# An antibody Fv against a Lachnospiraceae poly(A) polymerase

A tyrosine, the only aromatic residue in the site, sat on a helix beside a stretch of strands bearing acidic and small hydrophobic side chains. This was the surface of a Lachnospiraceae poly(A) polymerase, possibly just one domain of it, that an antibody Fv was modelled against.

Target sequence: MKVREIENPIKFFSIVDRCQGDVELVSGVGDCINLKSKVTQMYTLVNVFRCGYVRELELSVPNPSDRELIDRSL

Starting Fv: VH: EVQLVESGGGLVKPGGSLKLSCAASGFTFHLAKMSWVRQTPEKRLEWVAMIYGLDDKSYYPDSVKGRFTISRDNAKNTLYLQMSSLRSEDTAMYYCARNVANKGFAYWGQGTLVTVSA VL: DIQMTQSPASQSASLGESVTITCLASQTVGKYLAWYQQKPGKSPQLLIYAADNLEDGVPSRFSGSGSGTKFSFKISSLQAEDFVSYYCQQFYSLPYTFGGGTKLEIK

Backbone model:
Amino acid sequence: MKVREIENPIKFFSIVDRCQGDVELVSGVGDCINLKSKVTQMYTLVNVFRCGYVRELELSVPNPSDRELIDRSL
Amino acid sequence: EVQLVESGGGLVKPGGSLKLSCAASGFTFHLAKMSWVRQTPEKRLEWVAMIYGLDDKSYYPDSVKGRFTISRDNAKNTLYLQMSSLRSEDTAMYYCARNVANKGFAYWGQGTLVTVSA
Amino acid sequence: DIQMTQSPASQSASLGESVTITCLASQTVGKYLAWYQQKPGKSPQLLIYAADNLEDGVPSRFSGSGSGTKFSFKISSLQAEDFVSYYCQQFYSLPYTFGGGTKLEIK
Repeated sequence: MKVREIENPIKFFSIVDRCQGDVELVSGVGDCINLKSKVTQMYTLVNVFRCGYVRELELSVPNPSDRELIDRSL
Repeated sequence: EVQLVESGGGLVKPGGSLKLSCAASGFTFHLAKMSWVRQTPEKRLEWVAMIYGLDDKSYYPDSVKGRFTISRDNAKNTLYLQMSSLRSEDTAMYYCARNVANKGFAYWGQGTLVTVSA
Repeated sequence: DIQMTQSPASQSASLGESVTITCLASQTVGKYLAWYQQKPGKSPQLLIYAADNLEDGVPSRFSGSGSGTKFSFKISSLQAEDFVSYYCQQFYSLPYTFGGGTKLEIK
């Protein structure tokens, strides 16, 4: 799923933490990065959210209820 | 070009140990989600370990949990599978695989044979 | 654990015919299902991902369909090189699981 216009990375990670299943950040070359890990969230904050705003992220979220949670919260 | 080359297979007695290696190239190894998948003599395919990039968190099915350990050395671009307390049912061809988002196991090595017999 | 039931275990067919292979999941896997081809003495190769997407370089005679618990894999106009083994696999949740395989044999 694509998530757009992310202004607050801390809020975004808190939503991810509430998901029940896997939430993976998808790179342009198809890497599956475990976004429910604090190490990975820190990496993402430093390397993806450098300016505090992200136009678009690609996520892999198999659980439909988690996809709905992400959609309604952002 | 993605390349995965397994090594370290061989003959081992029940209760023994063996460490498999997978030399990787052609992609950003430290970010990659990697797996080991085995194929039994009956041709059944079975996932046996996965490791995430970055955090190196690892996961196993109950059949090998506590006996197998997946690890990686990012400086050497090498994936490992440490196997211990080996049983005859662990006899299989062991494949190194790269997981790709939405695709499952998009890349496979050629495999290394592990035979566990008395 | 999600069990994948693949049928048939073996299938005979002639060149130019079409065949269909089925996988049933014990629980929903959405579209998180892949199909692999395995030639004798070789590793599996990805053919279809996300139930119905053709991997790059795979001939268009291969196709997949389905979602949830029931999935189909079809080969149209069978070629000599297609008489090998095929596996489905769910990547919806751990543990990742495979179907039992289908060996396709020439009549």

All structures were computed, and every verdict on binding came from a prediction about the interface, with nothing measured. H: and L: mark heavy- and light-chain residues, numbered sequentially along each chain, and unprefixed residues belong to the target. Each step was made on, and compared with, the best design so far, called the template.

## The helix and the neighbouring strands

Step 1 introduced H:p.Leu54Ile, and the predicted effect was positive. In CDR-H2, leucine had rested against Ile33 and Tyr43. Isoleucine kept both and added Thr40, while H:Leu31 also came against Tyr43. Branching closer to the backbone probably suited this largely hydrophobic patch between strand and helix. The edit entered the template.

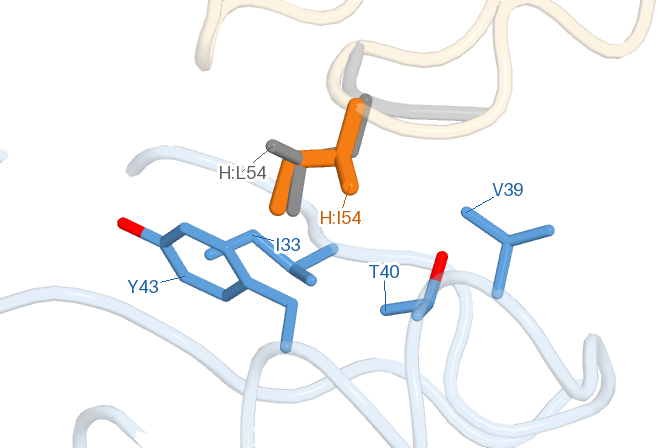
H:p.Leu54Ile with target Ile33, Val39, Thr40 and Tyr43, showing the old side chain in gray, the new one in orange and the target's residues in blue. Dashes in these pictures mark polar contacts in a single prediction; the text goes by what most predictions agree on, which may be fewer bonds.

Step 2, H:p.Lys33Trp, ranked far worse. The CDR-H1 lysine had formed a salt bridge with Glu24 and leaned on Cys32, whereas the variant could not be placed reliably on the target. Losing the charge pair and adding a bulky ring were both plausible causes. Lysine stayed.

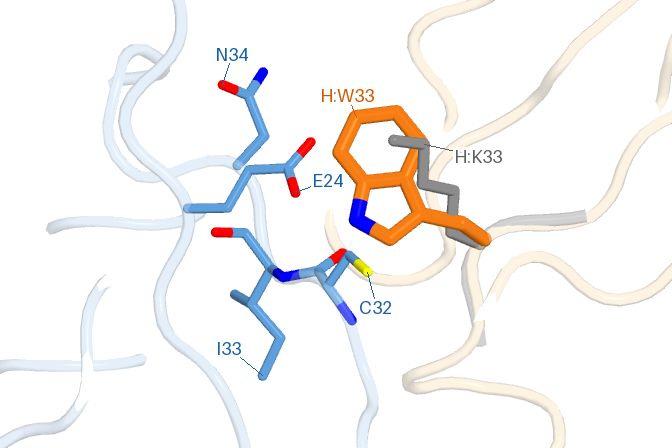
H:p.Lys33Trp, laid onto the earlier design's pose, with Glu24, Cys32, Ile33 and Asn34.

## CDR-H3 at the strands, and the surrounding loops

Step 3 paired H:p.Ala101Asp with L:p.Tyr32Val and was disfavored by the calculation. The CDR-H3 alanine had touched Val26 and Gly30, making a backbone-to-backbone hydrogen bond with the latter. Aspartate preserved all this and reached Cys32, but put a negative charge near Glu58. In CDR-L1, valine gave up the tyrosine's contact with Pro62. H:Lys33 also left Cys32, and H:Arg98 lost its hydrogen bond to the Val29 backbone. Charge repulsion was a likely contributor, and neither edit was kept.

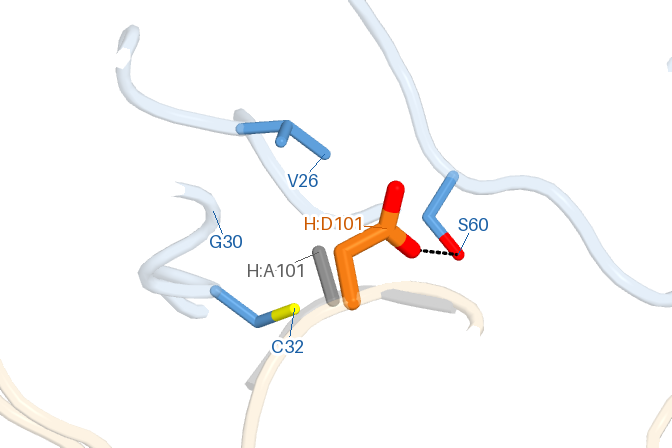
H:p.Ala101Asp with Val26, Gly30, Cys32 and Ser60.

In step 4, H:p.Asp55Tyr with H:p.Ala101Leu underperformed badly in silico. H:Asp55 of CDR-H2 had hydrogen-bonded to Asn34 and Ser37 and lain against Val39. A large ring there, or leucine beside Gly30, might have disrupted the fit, but no trustworthy pose emerged to distinguish them. Both were dropped.

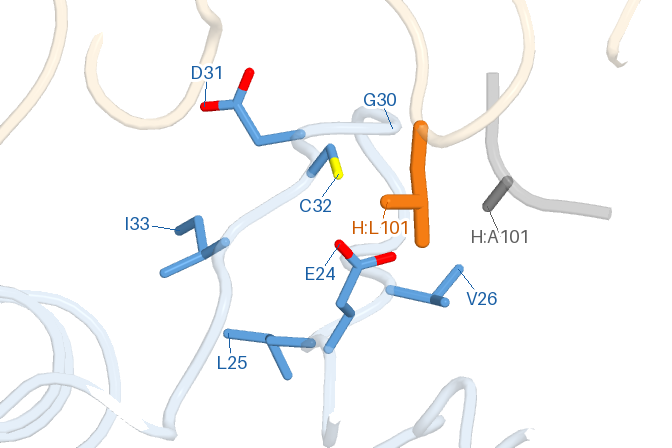
H:p.Ala101Leu with nearby target residues, including Val26, Gly30, Asp31 and Cys32.

Step 5 tested H:p.Ala101Asn alone, which ranked better and became the template. Asparagine retained alanine's contacts and extended to Cys32, and H:Tyr52 gained contact with Ile33. H:Lys33 and H:Arg98 lost the same interactions as in step 3, so those losses were evidently tolerable. A neutral amide seemed to offer aspartate's reach without repelling Glu58.

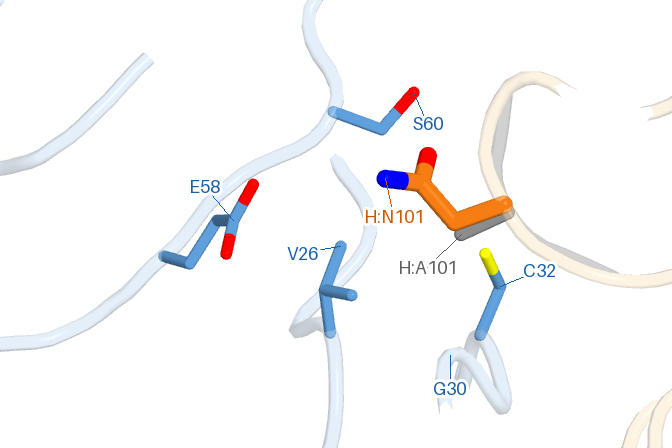
H:p.Ala101Asn with Val26, Gly30, Cys32, Glu58 and Ser60.

Step 6 combined H:p.Tyr52Glu, H:p.Lys57His and H:p.Asn101Arg, with a strongly negative predicted effect. H:Tyr52 in CDR-H2 had hydrogen-bonded to Glu24 and covered Ile33 and Asn34, while H:Lys57 had only grazed Asn34. The variant had no dependable pose. Placing an acid opposite Glu24 was an obvious suspect, although arginine might also have been too long for the space by Gly30. The template stood.

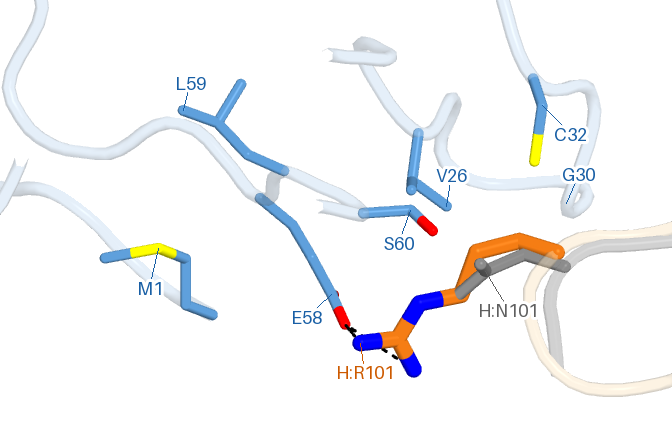
H:p.Asn101Arg with surrounding target residues, including Val26, Gly30, Cys32 and Glu58.

With H:p.Leu31Met and H:p.Asn101His, step 7 outperformed the template in silico. In CDR-H1, the flexible methionine added Ile33 to leucine's contacts with Asp31 and Tyr43. Histidine kept everything asparagine had, including the backbone bond, and reached Ser60. Each appeared to cover more of the target, so the credit could not be divided. Both were carried forward.

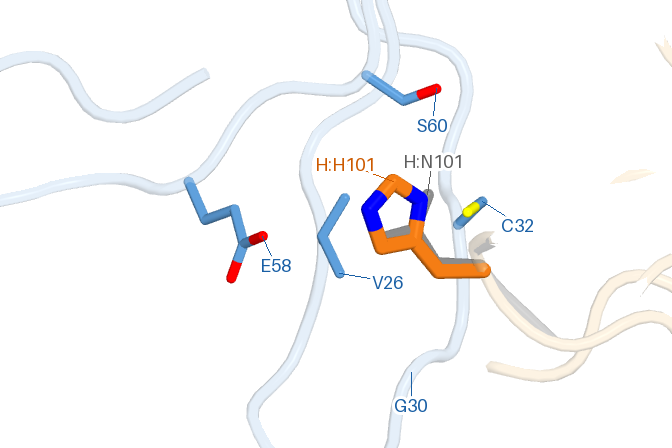
H:p.Asn101His with Val26, Gly30, Cys32, Glu58 and Ser60.

Step 8 made H:p.Asp55Glu, H:p.Tyr59Ile and H:p.Val100Ile, and the calculation strongly disfavored it. Glutamate still hydrogen-bonded to Asn34 and touched Ser37, but lost the Ser37 hydrogen bond and the Val39 contact. H:Ile59 lacked the tyrosine's faint touch on Asn34, and H:Ile100 sat on Gly30 as valine had. Although H:Ile54 gained Val39, H:Tyr52 no longer packed against Glu24 or Ile33, and H:Met31 left Asp31. The longer acid may have pushed CDR-H2 out of position. None of these edits was adopted.

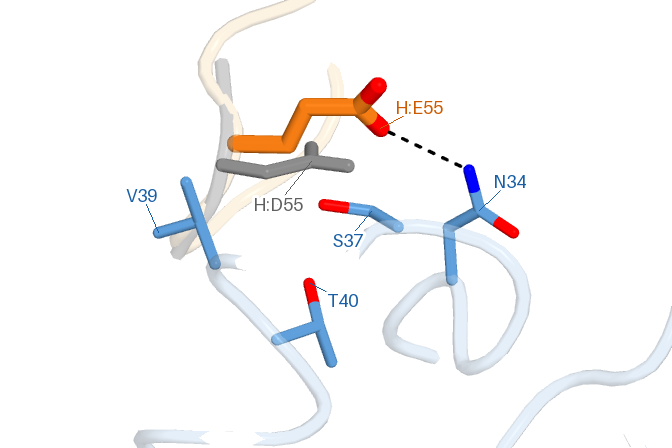
H:p.Asp55Glu with Asn34, Ser37, Val39 and Thr40.

## The Pro62 loop and the edges of the site

For step 9, L:p.Tyr32Ile plus L:p.Tyr92Phe, the predicted effect was neutral. These tyrosines, in CDR-L1 and CDR-L3, had both lain against Pro62, and neither replacement held a steady contact. Aromatic rings often pack well on proline, but here that packing apparently contributed little. The template was unchanged.

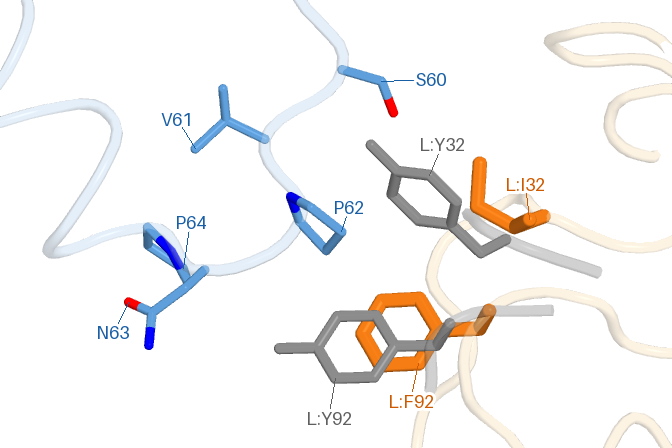
L:p.Tyr32Ile and L:p.Tyr92Phe with the target stretch from Ser60 to Pro64.

Step 10, comprising H:p.Ser58Lys, H:p.Val100Ile and L:p.Tyr92Gln, was favored by the calculation. Glutamine exchanged packing on Pro62 for a hydrogen bond to its backbone. H:Ile100 again lay on Gly30, neither serine nor lysine at H:58 engaged the target steadily, and H:Met31 lost Asp31. The new hydrogen bond might have helped, but no edit was isolated. All were kept, and the isoleucine's presence here suggested that it had not caused step 8's drop by itself.

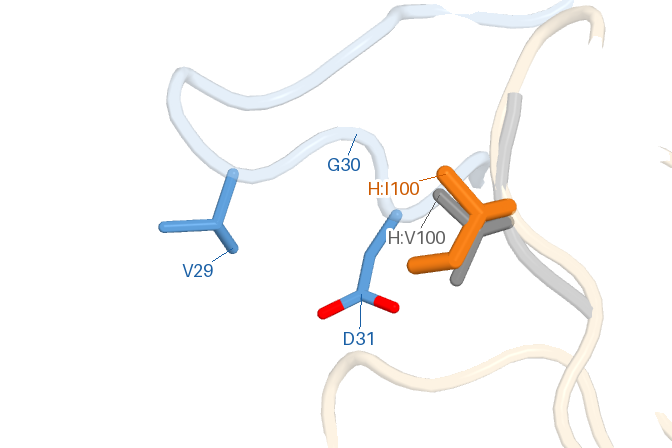
H:p.Val100Ile with Val29, Gly30 and Asp31.

Step 11 brought H:p.His30Phe, H:p.Phe105Leu and L:p.Tyr32Asn, and it ranked better. Where the CDR-H1 histidine had made no lasting contact, phenylalanine met Tyr43. H:105 in CDR-H3 had no stable target contact before or after, and L:Asn32 let go of Pro62. The added aromatic packing was the most visible explanation, though an unproven one. The whole set joined the template.

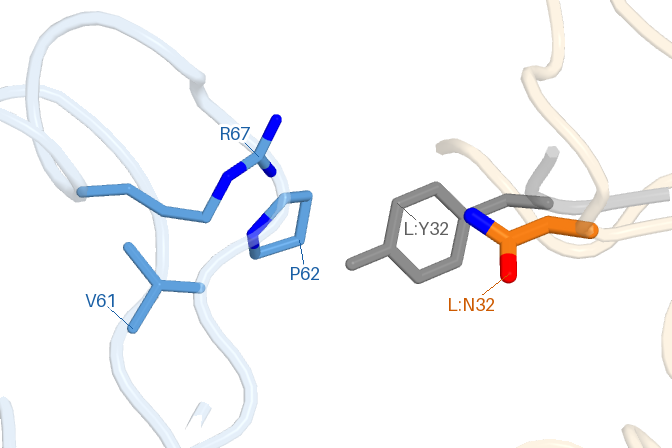
L:p.Tyr32Asn with Val61, Pro62 and Arg67.

## The heavy-chain centre of the interface

In step 12, H:p.Tyr52Trp, H:p.Ile54Leu and H:p.Ile100Pro together ranked far worse. The template's tyrosine had bonded to Glu24, H:Ile54 had spanned Ile33, Val39, Thr40 and Tyr43, and H:Ile100 had covered Gly30. The variant's placement was too uncertain to read. Proline might have distorted CDR-H3 next to its backbone bond, but either CDR-H2 edit could also have been responsible. All were discarded.

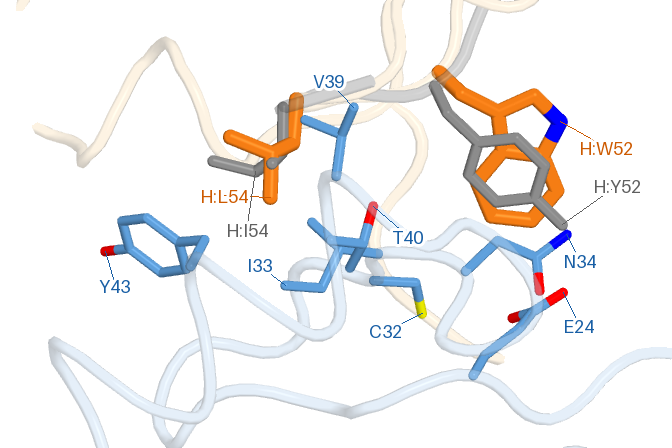
H:p.Tyr52Trp and H:p.Ile54Leu with target residues including Glu24, Ile33, Asn34 and Tyr43.

Step 13 restored starting residues through H:p.Ile54Leu and H:p.His101Ala, and the predicted effect was sharply negative. Leucine lost Val39 and Thr40, alanine lost Cys32 and Ser60, and H:Phe30 came off Tyr43. H:Tyr52 gained Cys32, which evidently did not compensate. The backbone bond to Gly30 survived, pointing to side-chain packing as the likely difference, in line with steps 1 and 5. The template remained.

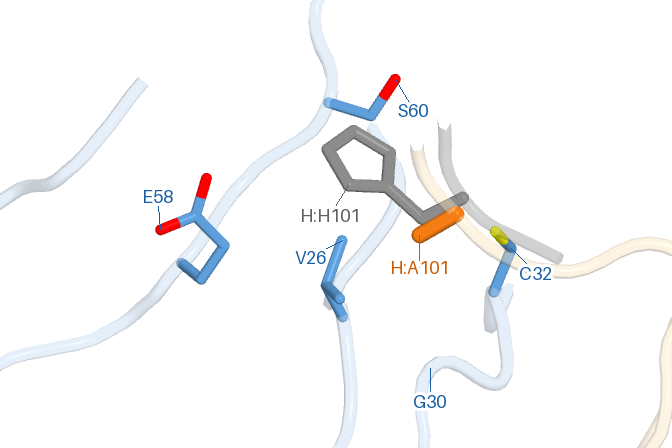
H:p.His101Ala with Val26, Gly30, Cys32, Glu58 and Ser60.

The calculation heavily disfavored step 14, H:p.Ala32Ile with H:p.Gly53Ala. The original residues had only brushed Asp31 and Ile33, respectively, and the variant yielded no credible pose. Such light contacts did not explain the drop, though small residues may have been needed to shape CDR-H1 and CDR-H2. Neither edit was retained.

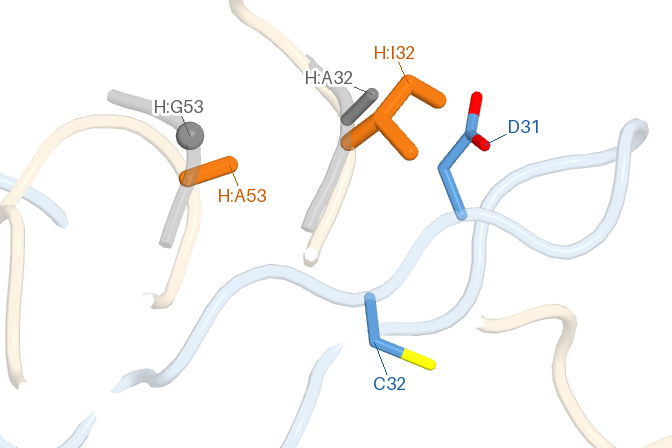
H:p.Ala32Ile and H:p.Gly53Ala with Asp31 and Cys32.

Step 15 applied H:p.Tyr52Trp by itself and underperformed in silico by a wide margin. Tryptophan still hydrogen-bonded to Glu24 and touched Asn34, but lost tyrosine's packing against Glu24 and Ile33. The larger ring probably could not settle into the same space, which may also have contributed in step 12. Tyrosine stayed.

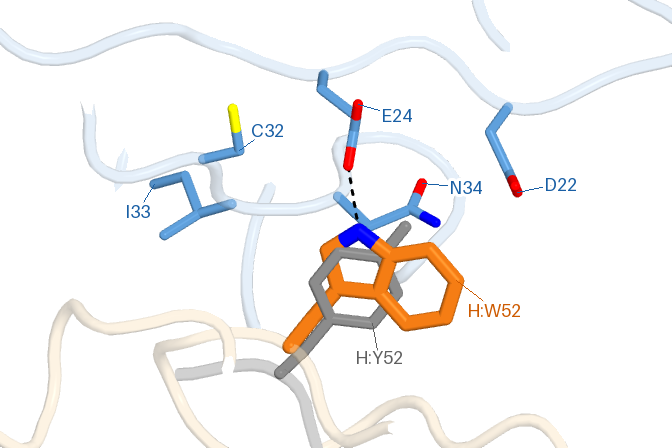
H:p.Tyr52Trp with Asp22, Glu24, Cys32, Ile33 and Asn34.

## What the predictions favored at this site

The best design came from step 11. It ranked far better than the start, with a confidently predicted interface.

Final Fv: VH: EVQLVESGGGLVKPGGSLKLSCAASGFTFFMAKMSWVRQTPEKRLEWVAMIYGIDDKKYYPDSVKGRFTISRDNAKNTLYLQMSSLRSEDTAMYYCARNIHNKGLAYWGQGTLVTVSA VL: DIQMTQSPASQSASLGESVTITCLASQTVGKNLAWYQQKPGKSPQLLIYAADNLEDGVPSRFSGSGSGTKFSFKISSLQAEDFVSYYCQQFQSLPYTFGGGTKLEIK

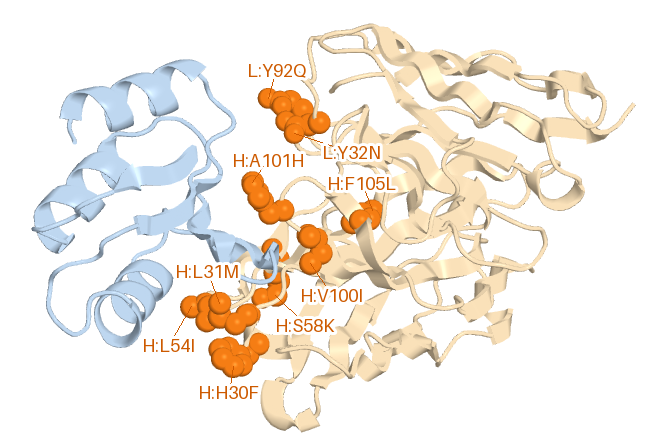
The final complex, with the target in pale blue, the binder in pale orange and the side chains that differ from the start as orange spheres.

The heavy chain carried the modelled interface. The predictions favored keeping H:Lys33 and H:Tyr52 at Glu24, and the short acid H:Asp55 at Asn34 and Ser37. H:Arg98, never edited, paired with Asp31. Around Ile33 and Tyr43 they favored hydrophobic side chains, most clearly the beta-branched H:Ile54, with H:Phe30 and H:Met31 supported only in combinations.

At H:101, they preferred a medium-sized polar residue without negative charge, asparagine or histidine, that reached Cys32 and preserved the backbone bond to Gly30. H:Ile100 packed alongside it. The light-chain tyrosines at Pro62 appeared dispensable, and even the L:Gln92 hydrogen bond was not among the final contacts.

The clearest things to avoid were tryptophan at H:33 or H:52. On the weaker evidence of combined edits, the predictions also argued against acids facing Glu24 or Glu58, leucine or arginine at H:101, proline at H:100, and larger side chains at H:32, H:53 or H:55.